A binder for large ribosomal subunit protein uL11 from Saccharolobus solfataricus faces a chemically mixed surface. Across strands, helices and loops, nonpolar side chains lie among hydroxyl groups and charges. The problem is to cover the greasy parts while giving new partners to polar groups that lose their water.

Target sequence: MPIKTIKIMVEGGNVKPGPPLAPTLSQLGLNVGEVVKKLNEATSSFKGMSVPVTIEVDSSTKKYEIKVGIPTTTALLLKEAGASEPSGDPAHKKIGNLSLEQVIKIAIMKKPGLTTKSLKAALKSMLGTAKSIGLTVDNRDPKELVKEVEEGKYDDLLAKYENEWNGVKE

The starting design is a 69-residue helical minibinder that cannot be reliably placed on the target.

Starting sequence: SDEAILALMRRRVEARTGFPAADPLDSLEYLRWMLEPTPDSEGTEWTPAYIDALIDRYAALYEEMRRRQ

Predicted structure:
């Protein structure tokens, strides 16, 4: 019997029974209210974060399984910085600050979702996102830190995390 | 322009998911997640090769945009 897969991004703990979710669930013969309730329960630990969710439905039995993924990079950076939403004016309104090591750890967690082959490249990508949403890193503009990473100023620090980076499975 | 292409890609991801993407990296993460193998492999309008090419182009534009900032 064919399994049908639904992949959707939701707000953790605040999943609503609207498009595209509600029509898709109805077409598969599922109870929308029941599924939304279970989605909210399954994502409650990620309240307020954008979370990827996969629902696998057996179309013949109407049984389903909910799989919750890792929140987005923006959601993780905001949570770590103690902020609830990105800055509306990232250039002039900073919403929080992270240490460089906190950003490195997020880069490692997100390795499966990145195309980069190195921790150094992954860190530069995380710093770019931090700047884009209005965060400082070590109380500085993340763009300055990207330049320093490129110059090799943090190579010793990055070497500290290299084994952890290499141990992350794809 | 590169910025216009990235803005278009953000808009397409937002329309498909219902969630605004705050940064191009969020959109790229979404596309990679969509490409992960599933049991049914059906129902997609996009071929795997086309999707891979799209992700490569988006990743290249994202890297170029970050180099300019």
């Amino acid at each position: 019997m064919p399994i049908k897969t639904i992949k959707i991004m939701v707000e953790g703990g605040n999943v609503k029974p609207g498009p595209p979710l509600a029509p898709t669930l109805s077409q598969l013969g599922l109870n929308v209210g029941e599924v939304v309730k279970k989605l909210n329960e399954a994502t409650s630990s990620f309240k307020g974060m954008s979370v990827p969710v996969t629902i696998e439905v057996d179309s013949s039995t109407k049984k389903y399984e909910i799989k919750v993924g890792i929140p987005t990079t923006t959601a993780l950076l905001l949570k770590e910085a103690g902020a609830s939403e990105p800055s509306g004016d990232p250039a002039h309104k900073k919403i929080g600050n992270l240490s460089l090591e906190q950003v490195i750890k997020i880069a490692i967690m997100k390795k499966p979702g990145l195309t980069t082959k190195s921790l150094k490249a992954a860190l530069k990508s995380m710093l770019g996102t931090a700047k884009s949403i209005g965060l400082t890193v070590d109380n500085r503009d993340p763009k300055e830190l990207v330049k320093e990473v490129e110059e090799g100023k943090y190579d010793d620090l990055l070497a500290k995390y290299e084994n952890e980076w290499n141990g992350v499975k794809e | 322009s590169d910025e216009a292409i990235l803005a278009l890609m953000r808009r397409r991801v937002e329309a498909r998911t219902g969630f605004p993407a705050a940064d191009p990296l969020d959109s790229l993460e979404y596309l990679r997640w969509m490409l992960e193998p599933t049991p049914d492999s059906e129902g997609t309008e996009w071929t795997p090769a086309y999707i891979d090419a799209l992700i490569d182009r988006y990743a290249a534009l994202y890297e170029e945009m970050r180099r300019r900032q």

All structures and outcomes here reflect a computer model's view of the interface, not laboratory measurements. Each variant is made from the baseline, the best design so far, and compared with it. Residues belong to the binder unless identified as the target's.

## Variant 1

Ala22, Asp23, Asp26 and Arg32 lie in helix 2, with no defined contacts. What is the binding verdict on A22M+D23N+D26L+R32L?

Prediction: Indifferent, as poor as the start. Removing these charges and adding nonpolar surface produces no credible complex, so the baseline stays.

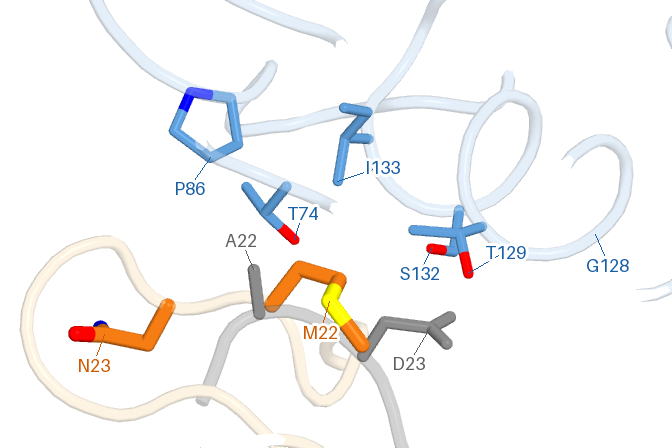
A22M+D23N near target Thr74, Pro86 and Ser132, with old side chains gray, new ones orange and target residues blue. The close-ups each come from a single predicted structure, whose polar contacts are dashed; the text follows the consensus of the predictions, so the two can differ.

## Variant 2

Leu6 (helix 1), Gly18 (loop), Asp23 and Leu25 (helix 2) have no assignable partners. In which direction, if any, does L6R+G18E+D23L+L25A move binding?

Prediction: Neither direction. The binder's placement remains uncertain, and the mutations are dropped.

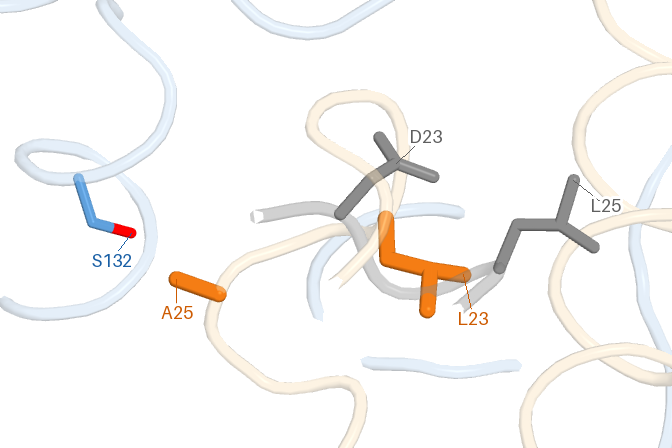
L25A+D23L near target Ser132, with the old binder overlaid on the new pose.

## Variant 3

Pro24 (helix 2) and Arg57 (helix 3) also lack defined contacts. If P24K+R57Q is the only difference from the baseline, does binding remain the same?

Prediction: Yes, it is expected to stay equally poor. No dependable interface emerges, and the start remains the baseline.

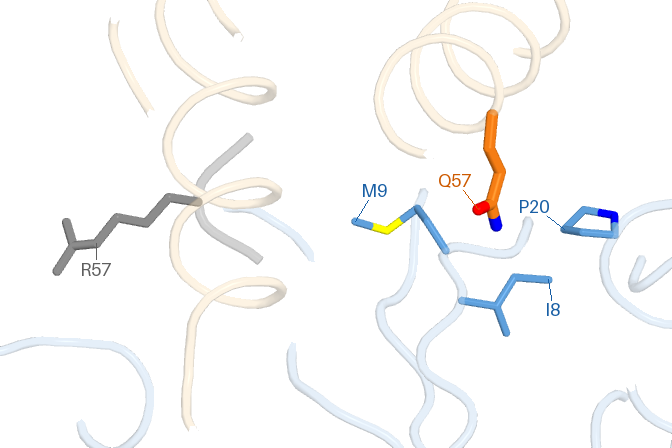
R57Q near target Ile8, Met9 and Pro20, with the old binder overlaid.

## Variant 4

Ser27 and Trp33 (helix 2) and Arg57 and Arg68 (helix 3) have no established partners. What happens to binding with S27A+W33F+R57Q+R68N?

Prediction: It probably improves greatly, and this variant becomes the baseline. A defined complex appears, with Phe33 against target Lys7, Ile8, Pro52 and Val53 and its backbone hydrogen-bonded to that lysine. Gln57 meets target Pro20, Asn68 hydrogen-bonds to target Glu11, and Ala27 has no lasting contact.

Phenylalanine may fit this strand surface better than bulkier tryptophan, although no mutation is isolated.

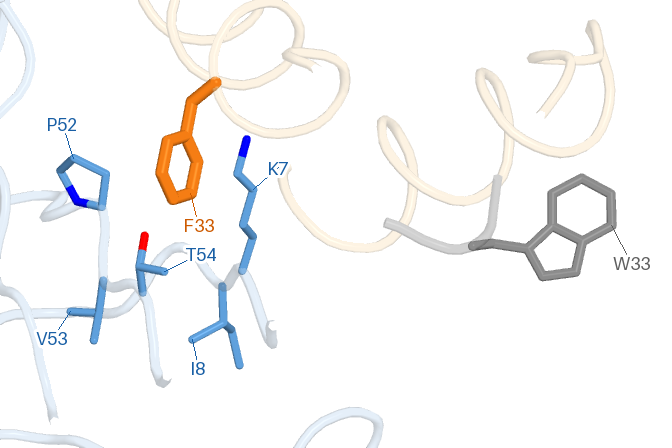
W33F among target Lys7, Ile8, Pro52 and Val53, with the old binder overlaid.

## Variant 5

Ala21 (loop) and Asp23 graze target Ser132, Thr44 (loop) is unengaged, and Asn68 hydrogen-bonds to target Glu11. What does A21V+D23L+T44I+N68R do to the interaction?

Prediction: It loosens the modelled interaction, so the baseline stays. Leu23 reaches target Thr74, Pro86 and Ile133. Arg68 forms a salt bridge with target Glu11 but approaches the positive target Lys16. Repulsion there, plus lost helix 3 packing against target Val10 and Pro20, may outweigh the gains.

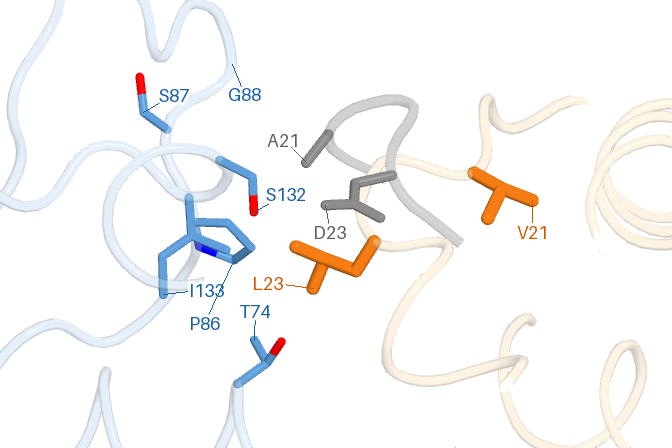
D23L+A21V near target Thr74, Pro86, Ser132 and Ile133.

## Variant 6

Ala21 and Asp23 brush target Ser132, while Glu45 (loop) and Asp56 (helix 3) have no regular partners. What is the verdict on A21E+D23L+E45P+D56E?

Prediction: Indifferent, with no real change in computed binding and no new baseline. Glu21 rests against target Ser132 and hydrogen-bonds to it through the backbone, but packing on target Ile8, Val10 and Pro20 is lost elsewhere. Gains and losses plausibly cancel.

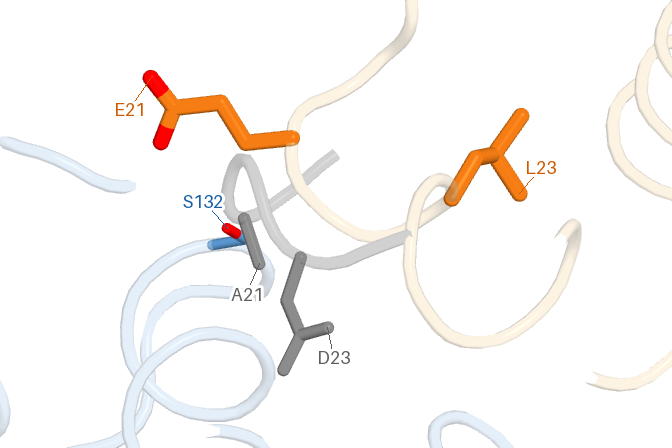
A21E+D23L near target Ser132, with the old binder overlaid.

## Variant 7

In the loop after helix 2, Thr38 lies against target Thr5 and Pro39 skims target Met1. Which way, if any, does T38S+P39E move binding?

Prediction: Downward, and the pair is dropped. Ser38 only grazes target Thr5, and Glu39 finds no steady partner. Asp40 loses its hydrogen bond to the target Thr5 backbone, and Glu64 its salt bridge to target Lys16. A more flexible loop could be responsible.

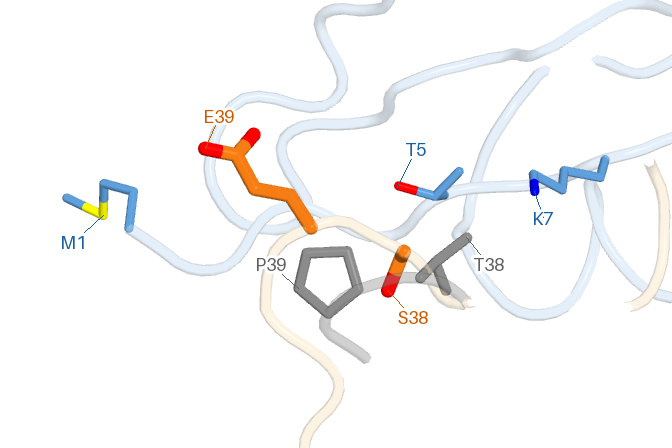
T38S+P39E near target Met1, Thr5 and Lys7.

## Variant 8

Phe33 covers the patch around target Pro52 and, like Glu36 (loop), hydrogen-bonds through its backbone to target Lys7. Gln57 and Asn68 contact target Pro20 and Glu11, respectively. With only F33W+E36P+Q57R+N68R changed, does binding remain the same?

Prediction: No, it is expected to fall sharply, and the baseline stands. The complex is no longer well defined. Reversing most of variant 4 is a likely cause, though proline may also distort the loop.

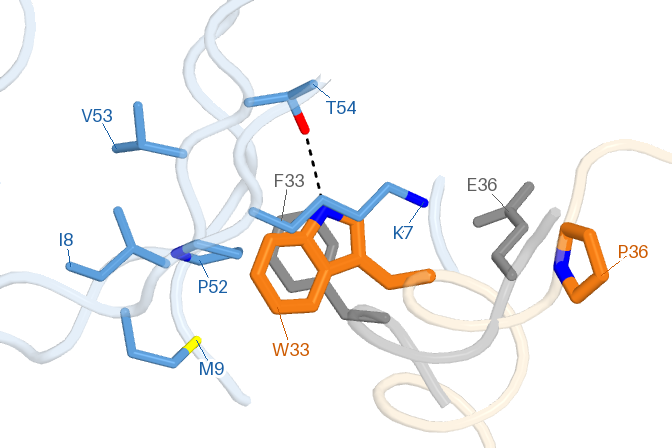
F33W+E36P near target Lys7, Ile8, Pro52 and Val53.

## Variant 9

Asp26 hydrogen-bonds to target Thr72 and touches target Thr74, while Gln57 meets target Pro20. What happens to binding with D26Q+Q57L?

Prediction: It probably deteriorates severely, leaving the baseline in place. The binder has no reliable placement. A short carboxylate may suit the threonine hydroxyls better than a longer, neutral amide, but Q57L could share the blame.

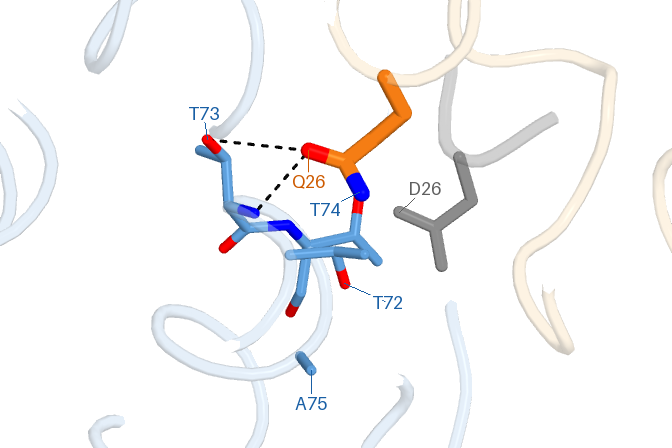
D26Q near target Thr72, Thr73 and Thr74.

## Variant 10

Ala21 grazes target Ser132. In helix 3, Glu64 pairs with target Lys16, Met65 lies against target Glu11 and Met49, and Asn68 hydrogen-bonds to target Glu11. What does A21M+E64W+M65N+N68R do to the interaction?

Prediction: It loosens the computed interaction and is not kept. The binder shifts, with Trp64 hydrogen-bonding to target Glu11 and Arg68 to the target Gly48 backbone. These bonds apparently cannot replace the salt bridge and methionine packing.

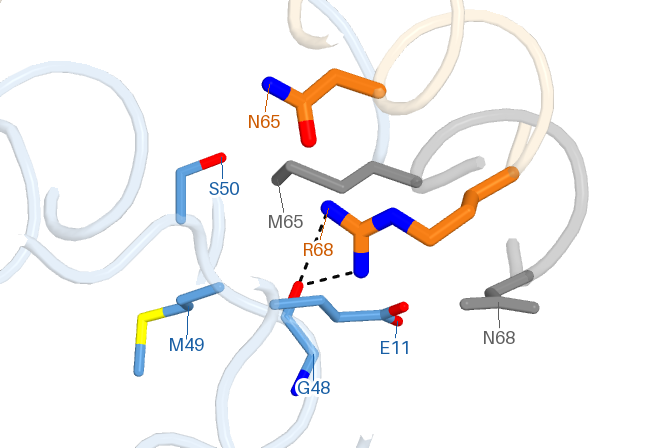
M65N+N68R near target Glu11, Gly48, Met49 and Ser50, with the old binder overlaid.

## Variant 11

Gly18 has no persistent contact, and Pro39 lightly touches target Met1. What is the binding verdict on G18E+P39E?

Prediction: Favorable, with stronger predicted binding, and both mutations join the baseline. Glu18 is unengaged, and Glu39 only brushes target Met1 and Ile3. Thr38 gains contact with target Lys7, while packing on target Ile8 and Pro20 lapses. These contacts do not explain the improvement.

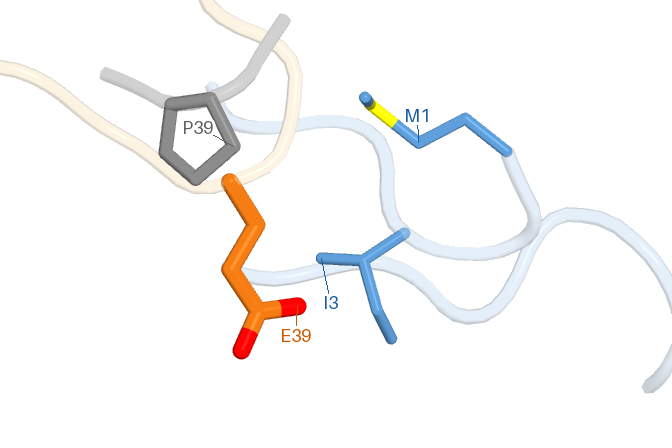
P39E near target Met1 and Ile3.

## Variant 12

Phe33 sits against target Lys7 and Pro52, and Glu64 forms a salt bridge with target Lys16. In which direction, if any, does F33E+E64S move binding?

Prediction: Steeply downward, so the baseline holds. No trustworthy complex remains. Putting a carboxylate on a largely nonpolar patch is probably costly, and serine cannot preserve the salt bridge.

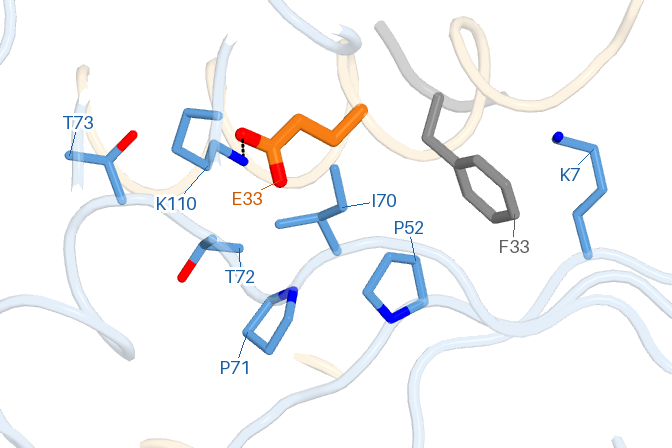
F33E near target Lys7, Pro52, Pro71 and Lys110.

## Variant 13

Asp26 hydrogen-bonds to target Thr72 and Thr74, and Thr38 touches target Thr5 and Lys7. Ser41 (loop) is unengaged, while Leu61 (helix 3) covers target Met9 and Val10. If D26E+T38D+S41G+L61F is the only difference, does binding remain the same?

Prediction: No, modelled binding decreases greatly, and the variant is discarded. Glu26 keeps the hydrogen bond to target Thr74 only, Asp38 scarcely reaches target Thr5, and Asp40 loses its hydrogen bonds there. Phe61 contacts more of the target, but apparently cannot offset the disrupted polar contacts.

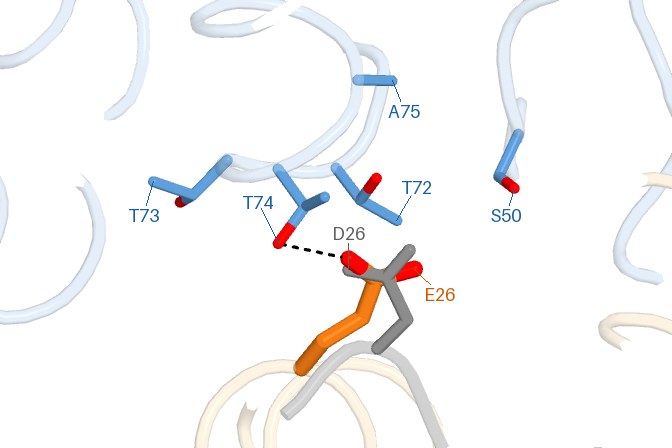
D26E near target Thr72, Thr73 and Thr74.

## Variant 14

Phe33 contacts target Lys7 and Pro52, Leu61 target Met9 and Val10, and Met65 target Glu11 and Met49. Arg66 (helix 3) pairs with target Glu85. What happens to binding with F33Y+L61W+M65H+R66Y?

Prediction: It probably becomes much weaker, so the baseline stays. Tyr33 adds hydrogen bonds to target Val53 and Thr54, Trp61 to the target Met9 backbone, and His65 to target Glu11. However, the binder shifts, the salt bridge disappears, and Asp26 loses its bond to target Thr72. The bulkier rings may force a poorer overall fit.

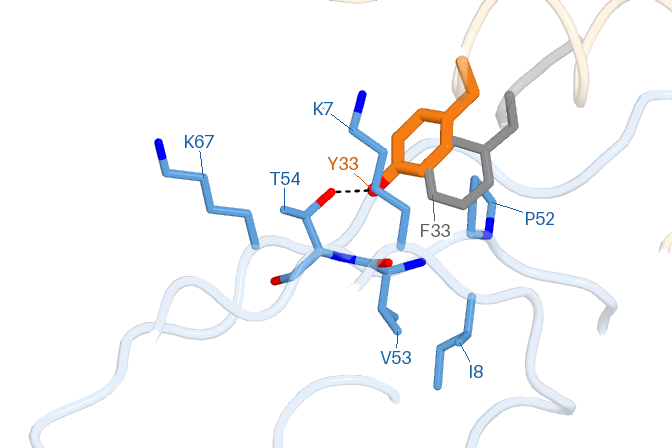
F33Y near target Lys7, Pro52, Val53 and Thr54.

## Variant 15

Glu39 brushes target Met1 and Ile3. Its loop neighbor Asp40 touches target Lys4 and hydrogen-bonds to the backbone and side chain of target Thr5. What does E39I+D40L do to the interaction?

Prediction: It greatly loosens the modelled interaction and is dropped. The binder's position becomes uncertain, plausibly because nonpolar side chains cannot supply the hydrogen bonds that secure this loop.

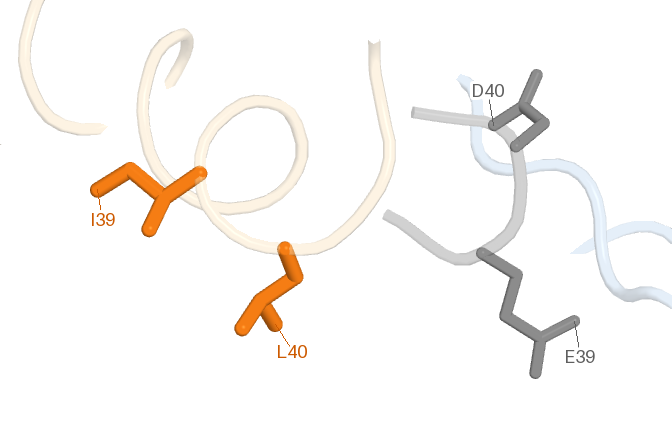
D40L+E39I with the old binder overlaid and no target residue near enough to draw.

## Variant 16

Thr17 (loop) is unengaged. In helix 2, Ala22 meets target Pro86 and Tyr30 target Met9, while Asn68 now only skims target Glu11, Asn14 and Lys16. What is the verdict on T17P+A22L+Y30A+N68R?

Prediction: Unfavorable, with weaker computed binding, so the baseline stands. Ala30 still touches target Met9 and Arg68 forms a salt bridge with target Glu11, but Leu22 loses contact. The binder shifts, breaking the backbone hydrogen bonds from Phe33 and Glu36 to target Lys7, which may explain the decline.

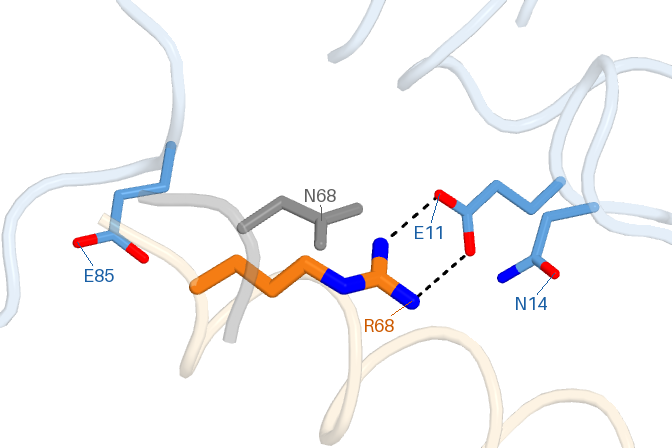
N68R near target Glu11, Asn14 and Glu85, with the old binder overlaid.

## Variant 17

Asp23 now has no steady partner, and Thr38 lies against target Thr5 and Lys7. Which way, if any, does D23L+T38S move binding?

Prediction: Upward, and this variant becomes the baseline. Leu23 is unengaged, and Ser38 retains only target Thr5. Elsewhere, Leu25 gains contact with target Thr129, and Tyr58 (helix 3) hydrogen-bonds to target Ser50, suggesting an indirect benefit. Both mutations also occur in discarded variants, so their value may depend on context.

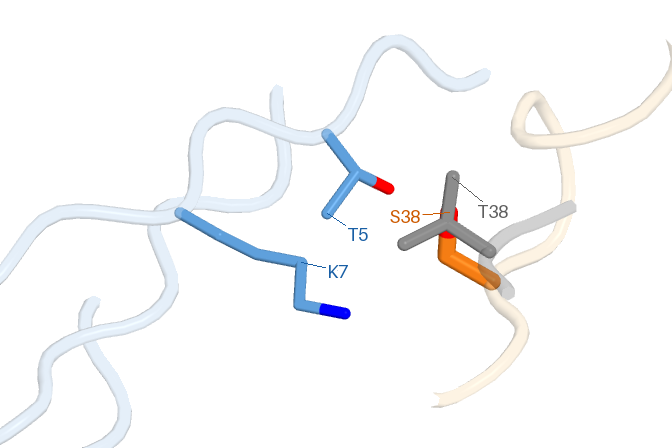
T38S near target Thr5 and Lys7.

## Variant 18

Asp26 hydrogen-bonds to target Thr72 and Thr74, and Asp40 to target Thr5. With only D26N+D40G changed, does binding remain the same?

Prediction: No, it is expected to decrease, and the baseline stays. Asn26 preserves the hydrogen bonds, whereas Gly40 loses contact and Arg66 parts from target Glu85. The missing loop anchor seems the likelier cause, though the lost charge at position 26 may matter.

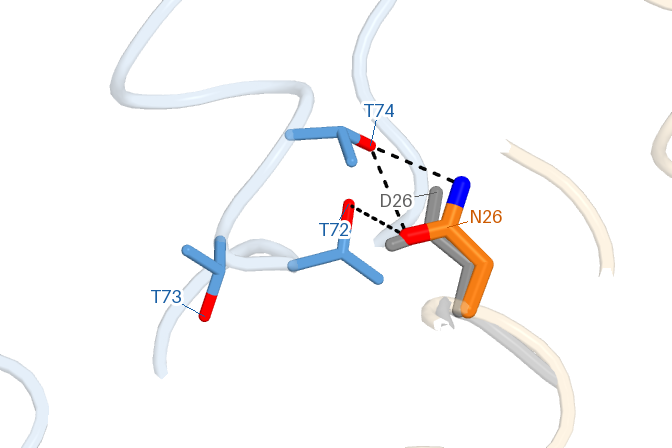
D26N near target Thr72, Thr73 and Thr74.

## Variant 19

Asp26 bonds to target Thr72 and Thr74, while Glu29 (helix 2) hydrogen-bonds to target Thr73 and pairs with target Lys110. Tyr58 contacts target Met9 and Ser50, and Leu61 target Met9 and Val10. What happens to binding with D26L+E29D+Y58H+L61W?

Prediction: It probably deteriorates sharply, and the variant is not kept. No dependable complex forms. Leucine lacks side-chain hydrogen bonding, aspartate shortens the reach of position 29, and the new rings may fit poorly, but these effects cannot be separated.

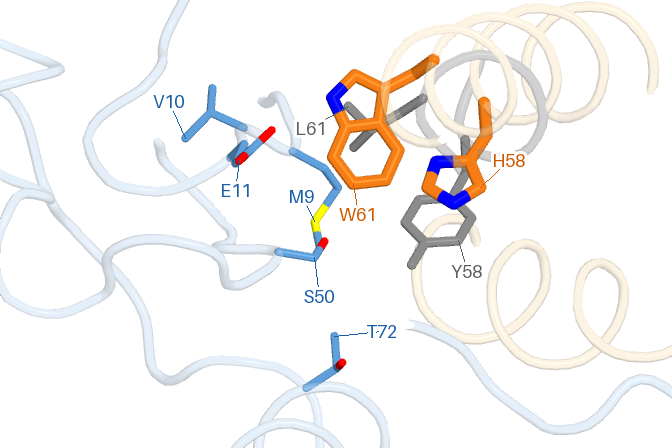
L61W+Y58H near target Met9, Val10, Glu11 and Ser50.

## The resulting design

The best design is variant 17, which carries G18E+D23L+S27A+W33F+T38S+P39E+R57Q+R68N. It fares far better than the start, and its interface is predicted with moderate confidence.

Final sequence: SDEAILALMRRRVEARTEFPAALPLDALEYLRFMLEPSEDSEGTEWTPAYIDALIDQYAALYEEMRRNQ

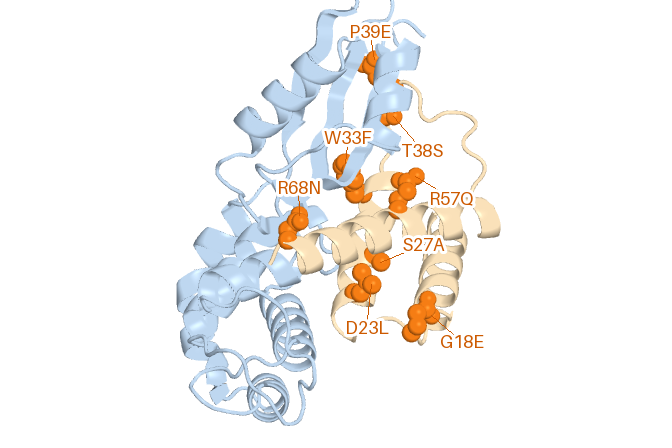
The final complex, with the target pale blue, the binder pale orange and side chains that differ from the start as orange spheres.

## What this target wants

Because the mutations come in groups, preferences at single positions are inferences. On helix 2, the predictions favor a plain aromatic ring, Phe33, against target Lys7, Ile8 and Pro52, with the nearby binder backbone hydrogen-bonding to that lysine. They also favor acidic groups of suitable reach: short Asp26 for target Thr72 and Thr74, and longer Glu29 for target Thr73 and Lys110. In the following loop, Asp40 supplies a polar anchor on target Thr5.

Tyr30, Tyr58, Leu61 and Met65 provide aromatic and aliphatic cover around target Met9, Val10, Met49 and Ser50. Complementary charges complete the interface, with Glu64 facing target Lys16 and Arg66 facing target Glu85.

The predictions argue against tryptophan or a charge at position 33, nonpolar replacements for Asp26 or Asp40, large rings at position 61, and a return to arginine at position 68. They favor keeping the existing anchors over adding contacts that displace them.